# Mutating a minibinder against a VapC toxin

The binder covers a mostly helical surface where aromatic and aliphatic side chains lie among charged residues and short loops. The target is a VapC family toxin of a type II toxin-antitoxin system, from a Candidatus Bathyarchaeota archaeon.

Target sequence: MRLVVDASVVAKWFNIEELSNKAVEVKEAFVEGTLELAAPIHIIYEVGNSIWRNTQLREEDAGEAIASLIRIGLHLLAPDMERARRAMEIARLKKTTFYDATYLQAGEELKTPLLTADESQMAAGRGLVKTIHLSEVKL

Starting binder, 72 residues: DEKILARIESFPPEIREEARAEYEAYRAKVAEAIAAGEGRQTLFILYVNLEFKLYGLLQEYRQRERERERER

Structure prediction before any mutation:
Amino acid sequence: MRLVVDASVVAKWFNIEELSNKAVEVKEAFVEGTLELAAPIHIIYEVGNSIWRNTQLREEDAGEAIASLIRIGLHLLAPDMERARRAMEIARLKKTTFYDATYLQAGEELKTPLLTADESQMAAGRGLVKTIHLSEVKL
Amino acid sequence: DEKILARIESFPPEIREEARAEYEAYRAKVAEAIAAGEGRQTLFILYVNLEFKLYGLLQEYRQRERERERER
Repeated sequence: MRLVVDASVVAKWFNIEELSNKAVEVKEAFVEGTLELAAPIHIIYEVGNSIWRNTQLREEDAGEAIASLIRIGLHLLAPDMERARRAMEIARLKKTTFYDATYLQAGEELKTPLLTADESQMAAGRGLVKTIHLSEVKL
Repeated sequence: DEKILARIESFPPEIREEARAEYEAYRAKVAEAIAAGEGRQTLFILYVNLEFKLYGLLQEYRQRERERERER
């Protein structure tokens, strides 16, 4: 089983937020090898920014967390000309940010559902890529 | 802590000592954080960091085992 994940899901691995328990279930399935996870590579920076925004964390602990995210080996998609062009088309069509459209593009390219906790991302994916809200995921 | 200790004891013997050392380092960080008055977010991320270190140890071990199997 494979899913594309966005930062709204992965950030919950590191921050105490609503639906953190569901996000942990996804993490456990990935660690166990029953679930593969893919994302555009910029998810690293989005999640890093969410950790940085949590000013209660010591720098050492926050740095270790983002390093660990890289180490666990998500399937990260680098930008290329075709991916970037298609993401821009999706952003215009669905009236999303370019960043959000890259997740939809990844789901489209990989023929893989997008897992998100973001209602606007759910709406943007309609008619383009199967989207699953984190609260509804079944593993 | 009982859950993660049980996980460590289920690890292959070859990596248990290293896994236990990571757990003890984690406990020291938790004690330090509590003494410093750190909140739930700090305690949570310390646990998450331990989890990922243990995952890394196990995955490195499994990768070495797969490589040994291919070389036989």

Every structure here, and every gain, loss or tie, is a computational estimate rather than a measurement. Each trial mutates the binder and is compared with the best design so far.

## Trial 1: R to L at position 40, I to A at position 45

Problem: Is this variant worth synthesizing for tighter binding?

Solution: No, it is predicted to bind worse. In binder helix 3, R40 grazes target I16, while I45 rests against target L57 and A65. The variant yields no reliable complex, so neither mutation can be singled out.

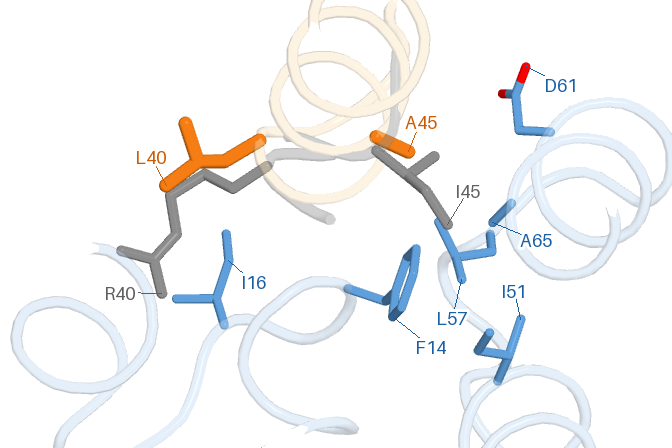
Positions 40 (R to L) and 45 (I to A) near target I16, L57 and A65, with old side chains gray, new ones orange and target residues blue. The close-ups each come from a single predicted structure, whose polar contacts are dashed; some don't hold up in repeat predictions, and the text doesn't count them.

## Trial 2: V to A at position 48, Y to D at position 55

Problem: Is this pair a gain or a loss?

Solution: A predicted gain, and both mutations are kept. In helix 3, A48 gives up target F14 and only brushes W13. D55 loses the tyrosine's contact with target I72, keeps V31 and forms a salt bridge with K27, replacing binder E51 there. Binder R62 also gains bonds to target V31 and E32. Better charge pairing may outweigh the lost packing.

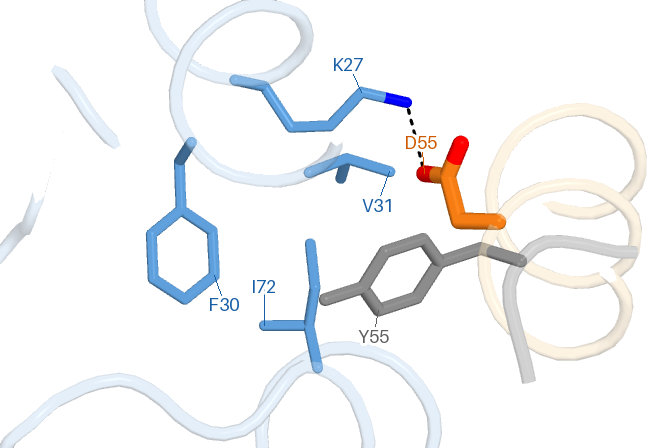
Y to D at position 55, near target K27, V31 and I72.

## Trial 3: G to K at position 39, I to F at position 45

Problem: Will the target be held less tightly?

Solution: Yes, the model says, so the pair is dropped. Loop residue 39 skims target Q56 either way. F45 adds contacts with target F14, D61 and A62, but binder N49 loses its packing against target E64. The ring may crowd its neighbours despite touching more residues.

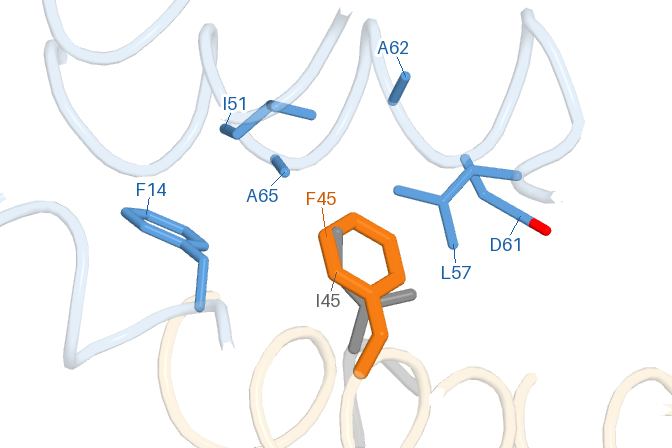
I to F at position 45, among target F14, L57, D61 and A65.

## Trial 4: E to D at position 51, K to Y at position 53

Problem: Would ordering this give me a better binder?

Solution: No, a worse one is expected. In helix 3, D51 trades an unfavorable approach to target E28 for a salt bridge with K27. However, Y53 loses the lysine's bridge to target E64, and binder R62 loses its bonds too. These losses plausibly dominate.

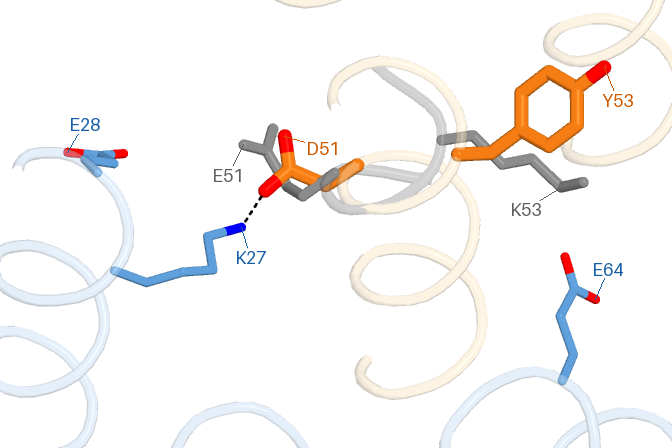
Positions 51 (E to D) and 53 (K to Y), near target K27, E28 and E64.

## Trial 5: K to A at position 29, N to D at position 49

Problem: Would I regret ordering this pair?

Solution: Probably; predicted binding falls sharply. K29, in binder helix 2, pairs with target E60 and D61, while N49 in helix 3 hydrogen-bonds to the target D61 backbone. No dependable complex emerges. Removing a positive charge and adding a negative one probably suits this acidic patch poorly.

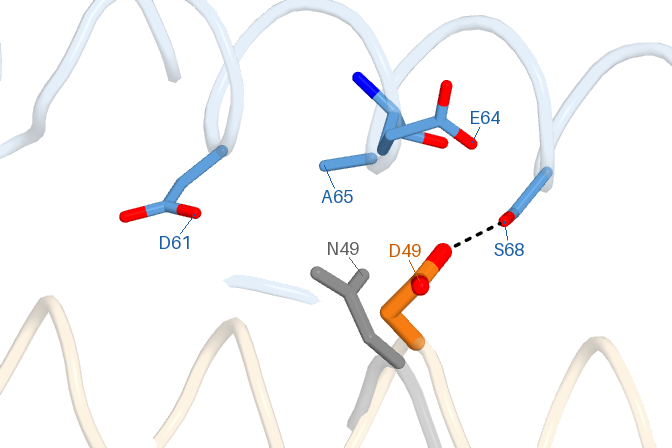
N to D at position 49, near target D61, E64 and A65.

## Trial 6: F to K at position 44, K to M at position 53

Problem: Does this bind better or worse than the best design so far?

Solution: Worse, by prediction. In helix 3, K44 still lies against target F14, N15 and I16, but lacks a broad ring to cover them. Uncharged M53 cannot form the salt bridge to target E64. Either change could be responsible.

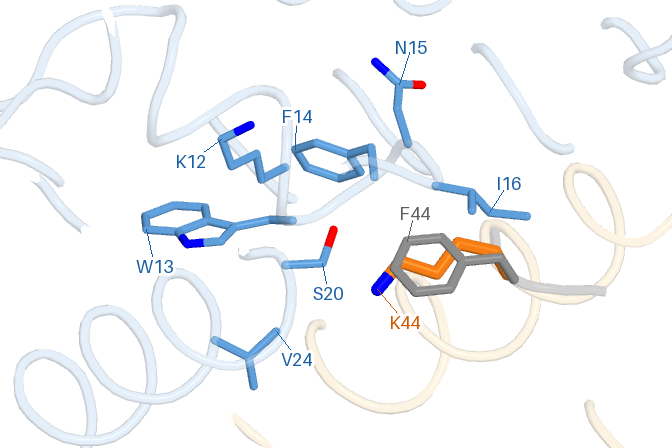
F to K at position 44, beside target F14, N15 and I16.

## Trial 7: R to E at position 7, F to W at position 52

Problem: Does this variant merit synthesis?

Solution: No, it is predicted to bind far worse. R7, in binder helix 1, has no lasting target contact, whereas F52 in helix 3 nestles among target W13, F14, K27, S68 and I72. The variant cannot be placed reliably. Tryptophan may be too large for this pocket.

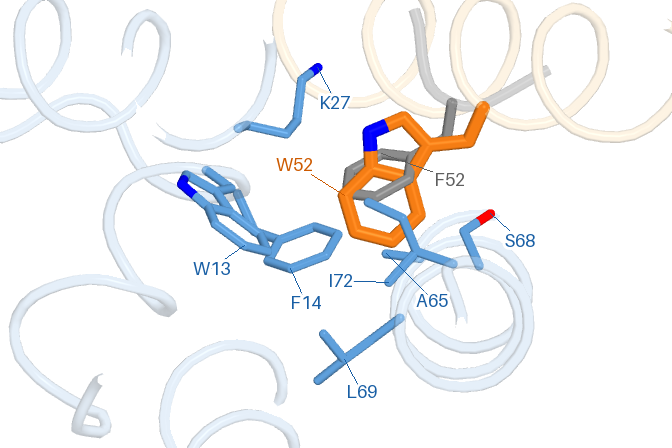
F to W at position 52, among target W13, F14, S68 and I72.

## Trial 8: K to F at position 29, E to L at position 51

Problem: Would you call this a gain or a loss?

Solution: A large predicted loss. L51 removes a negative charge near target E28, but F29 cannot form the lysine's salt bridges to target E60 and D61. With no trustworthy complex, blaming the missing lysine remains an inference.

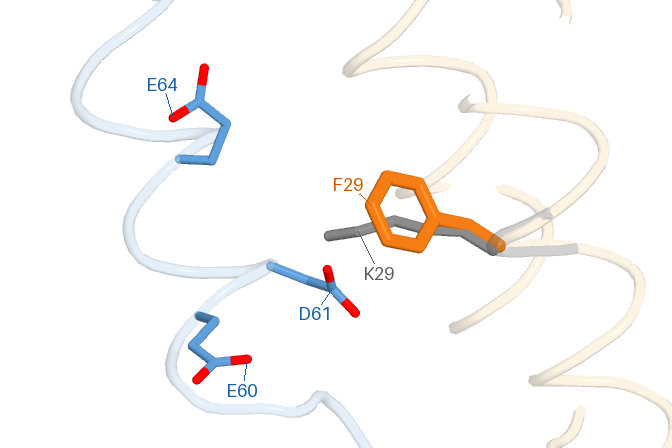
K to F at position 29, near target E60, D61 and E64.

## Trial 9: K to M at position 29, F to Y at position 52

Problem: Will these mutations loosen the binder's grip?

Solution: Yes, greatly, in the prediction. M29 is long like lysine but uncharged, and Y52 adds a hydroxyl where phenylalanine meets a largely nonpolar pocket. No credible complex forms. Each replacement of binder K29 has fared badly, though always alongside another mutation.

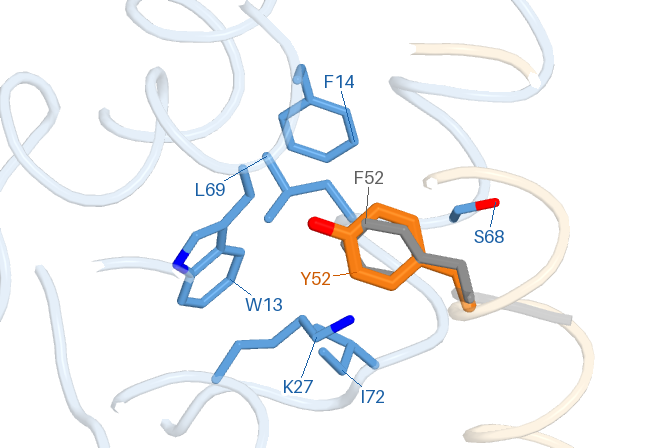
F to Y at position 52, among target W13, F14, K27 and I72.

## Trial 10: A to E at position 48, L to G at position 58

Problem: Would this order bring me a better binder?

Solution: No, a much worse one is expected. A48 and L58 only graze target W13 and E32, respectively, and the variant's placement is uncertain. Glutamate may bury a charge, while glycine may destabilize helix 3.

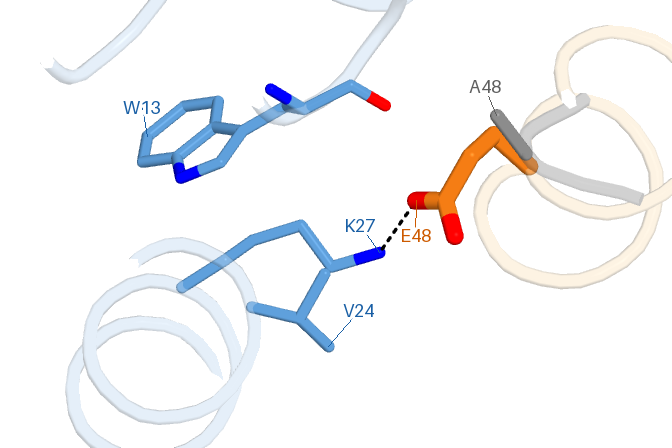
A to E at position 48, near target W13, V24 and K27.

## Trial 11: F to Y at position 44, G to Y at position 56

Problem: Is this an order I would regret?

Solution: No, predicted binding improves, and both mutations stay. Y44 keeps the packing against target F14, N15 and I16 and adds a hydrogen bond to the K12 backbone. In helix 3, Y56 reaches target R71, where glycine had no lasting contact. Either could help.

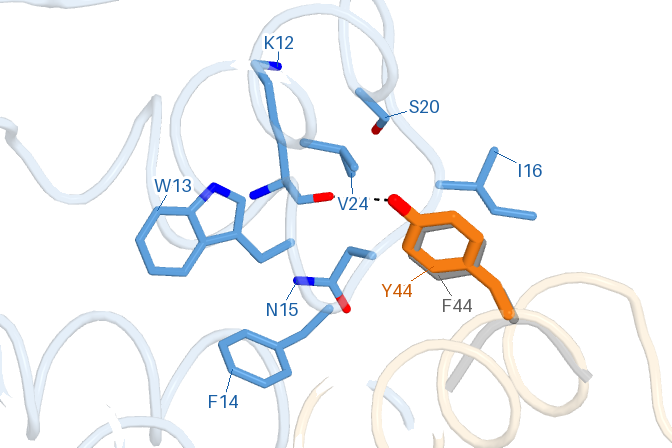
F to Y at position 44, beside target K12, F14, N15 and I16.

## Trial 12: E to L at position 38, Q to M at position 59

Problem: Does this variant bind better or worse?

Solution: Better, as modelled, and it becomes the best design so far. Loop residue 38 exchanges a salt bridge with target R58 for packing against Q56. In helix 3, Q59 only brushes target R71 and I72, whereas M59 settles against F30, V31 and I72. Added nonpolar contact may explain the gain, which comes despite binder Y44 losing its hydrogen bond.

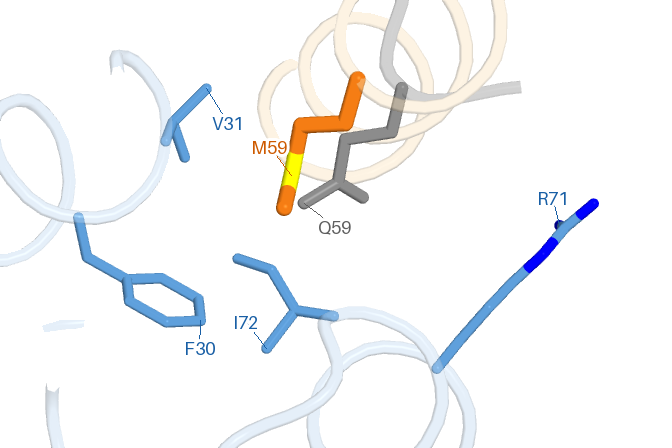
Q to M at position 59, near target F30, V31 and I72.

## Trial 13: T to V at position 42, I to A at position 45

Problem: Is this pair worth making?

Solution: Yes, tighter binding is predicted, and both carry forward. In helix 3, V42 gives up threonine's hydrogen bond to target N54 but packs against Q56 as well as L57. A45 still touches target L57. Binder Q41 gains a backbone hydrogen bond to target N54, and binder Y44 regains its bond to K12. Alanine's poor showing in trial 1 may therefore reflect its partner mutation or the earlier surroundings.

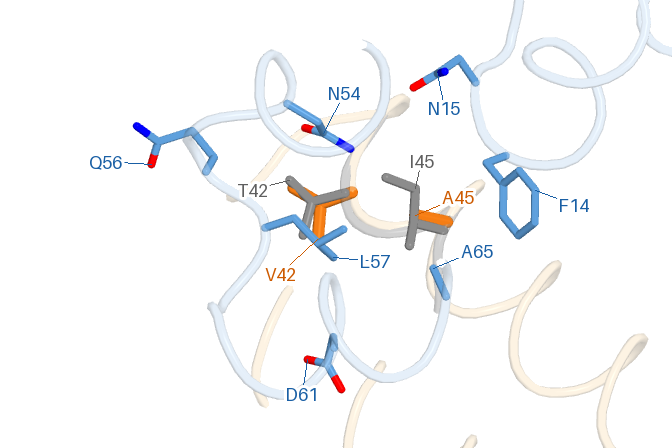
Positions 42 (T to V) and 45 (I to A), near target N54, Q56 and L57.

## Trial 14: R to E at position 40, F to L at position 52

Problem: Do these mutations add up to a gain or a loss?

Solution: Computationally a wash, so neither is kept. E40 packs more closely against target I16. L52 retains target F14, S68 and I72 but loses W13 and K27, and binder K53 loses its salt bridge. The pocket seems to tolerate a smaller nonpolar side chain.

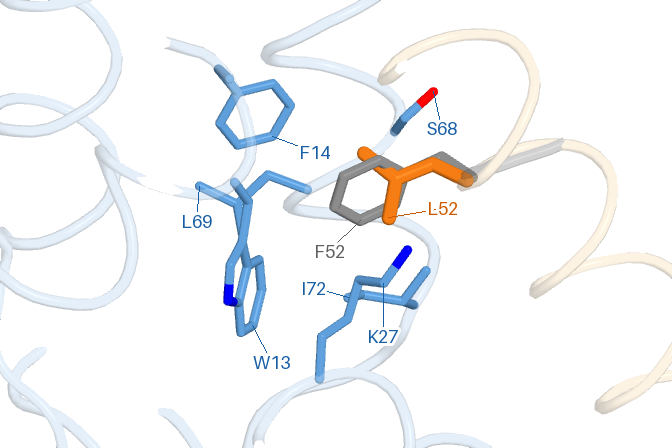
F to L at position 52, among target W13, F14, S68 and I72.

## Trial 15: E to A at position 17, Q to E at position 63

Problem: Will the target be bound less tightly?

Solution: No, about equally in the model, and the pair is set aside. Position 17 in helix 2 and position 63 in helix 3 make no lasting target contact before or after.

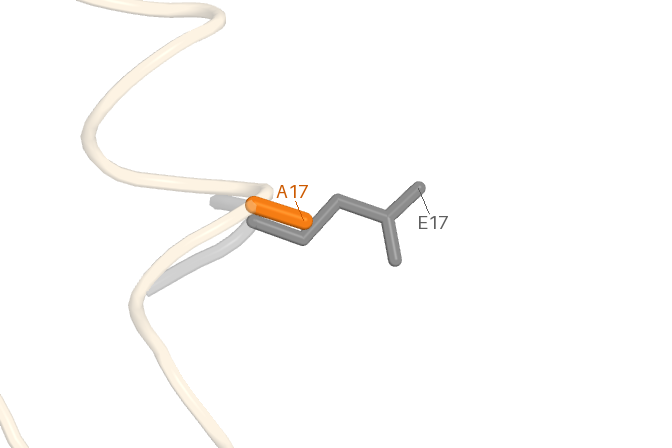
E to A at position 17, with no target residue close enough to draw.

## Trial 16: A to S at position 19, I to E at position 34

Problem: Would this give me a better binder?

Solution: No, an equivalent one is predicted, so neither is adopted. Both helix 2 positions lack persistent target contacts, which probably explains why added polarity matters little.

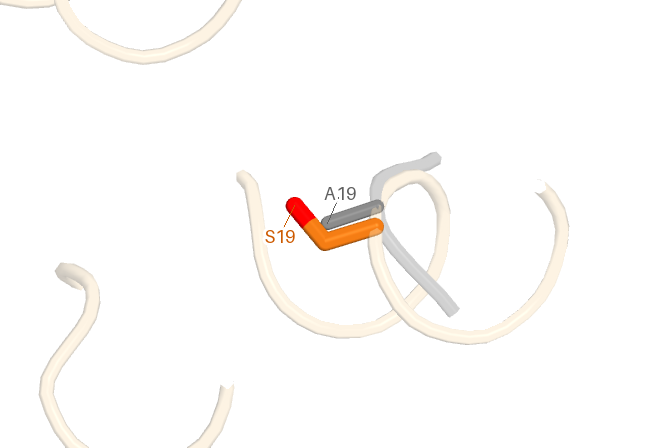
A to S at position 19, with no target residue near enough to show.

## What this target wants

The best design overall comes from trial 13 and includes the mutations from trials 2, 11 and 12. It is predicted to bind far better than the start, with a confidently modelled interface.

Final binder: DEKILARIESFPPEIREEARAEYEAYRAKVAEAIAAGLGRQVLYALYANLEFKLDYLLMEYRQRERERERER

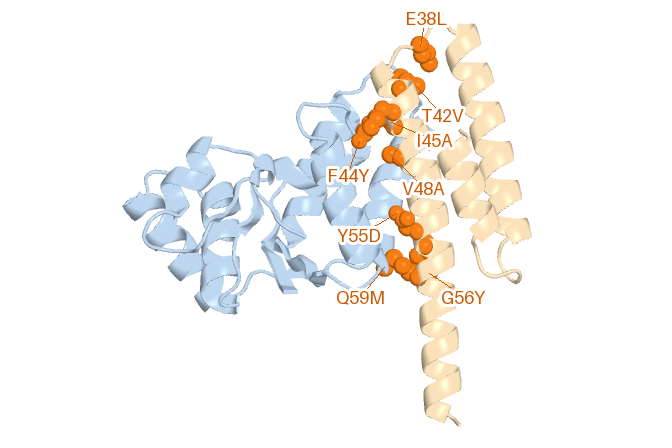
The final complex, with the target pale blue, the binder pale orange and changed side chains as orange spheres.

Since mutations came in pairs, individual preferences are inferences. The predictions favor nonpolar packing along binder helix 3: phenylalanine, or perhaps leucine, at 52 against target F14 and I72; an aromatic at 44 over target F14 to I16; and methionine at 59 against target V31 and I72. Small residues suit 45 and 48, while binder L38, V42 and Y56 cover target Q56, L57 and R71.

Around this core, they favor complementary charges: binder K29 and K53 facing target E60, D61 and E64, binder D55 facing target K27, and binder R62 facing target E32. Binder Q41 and N49 supply hydrogen bonds to the target backbone.

The predictions argue against removing the positive charge at 29 or 53, enlarging the side chain at 45 or 52, placing acids at 48 or 49, and using lysine at 44 or glycine at 58.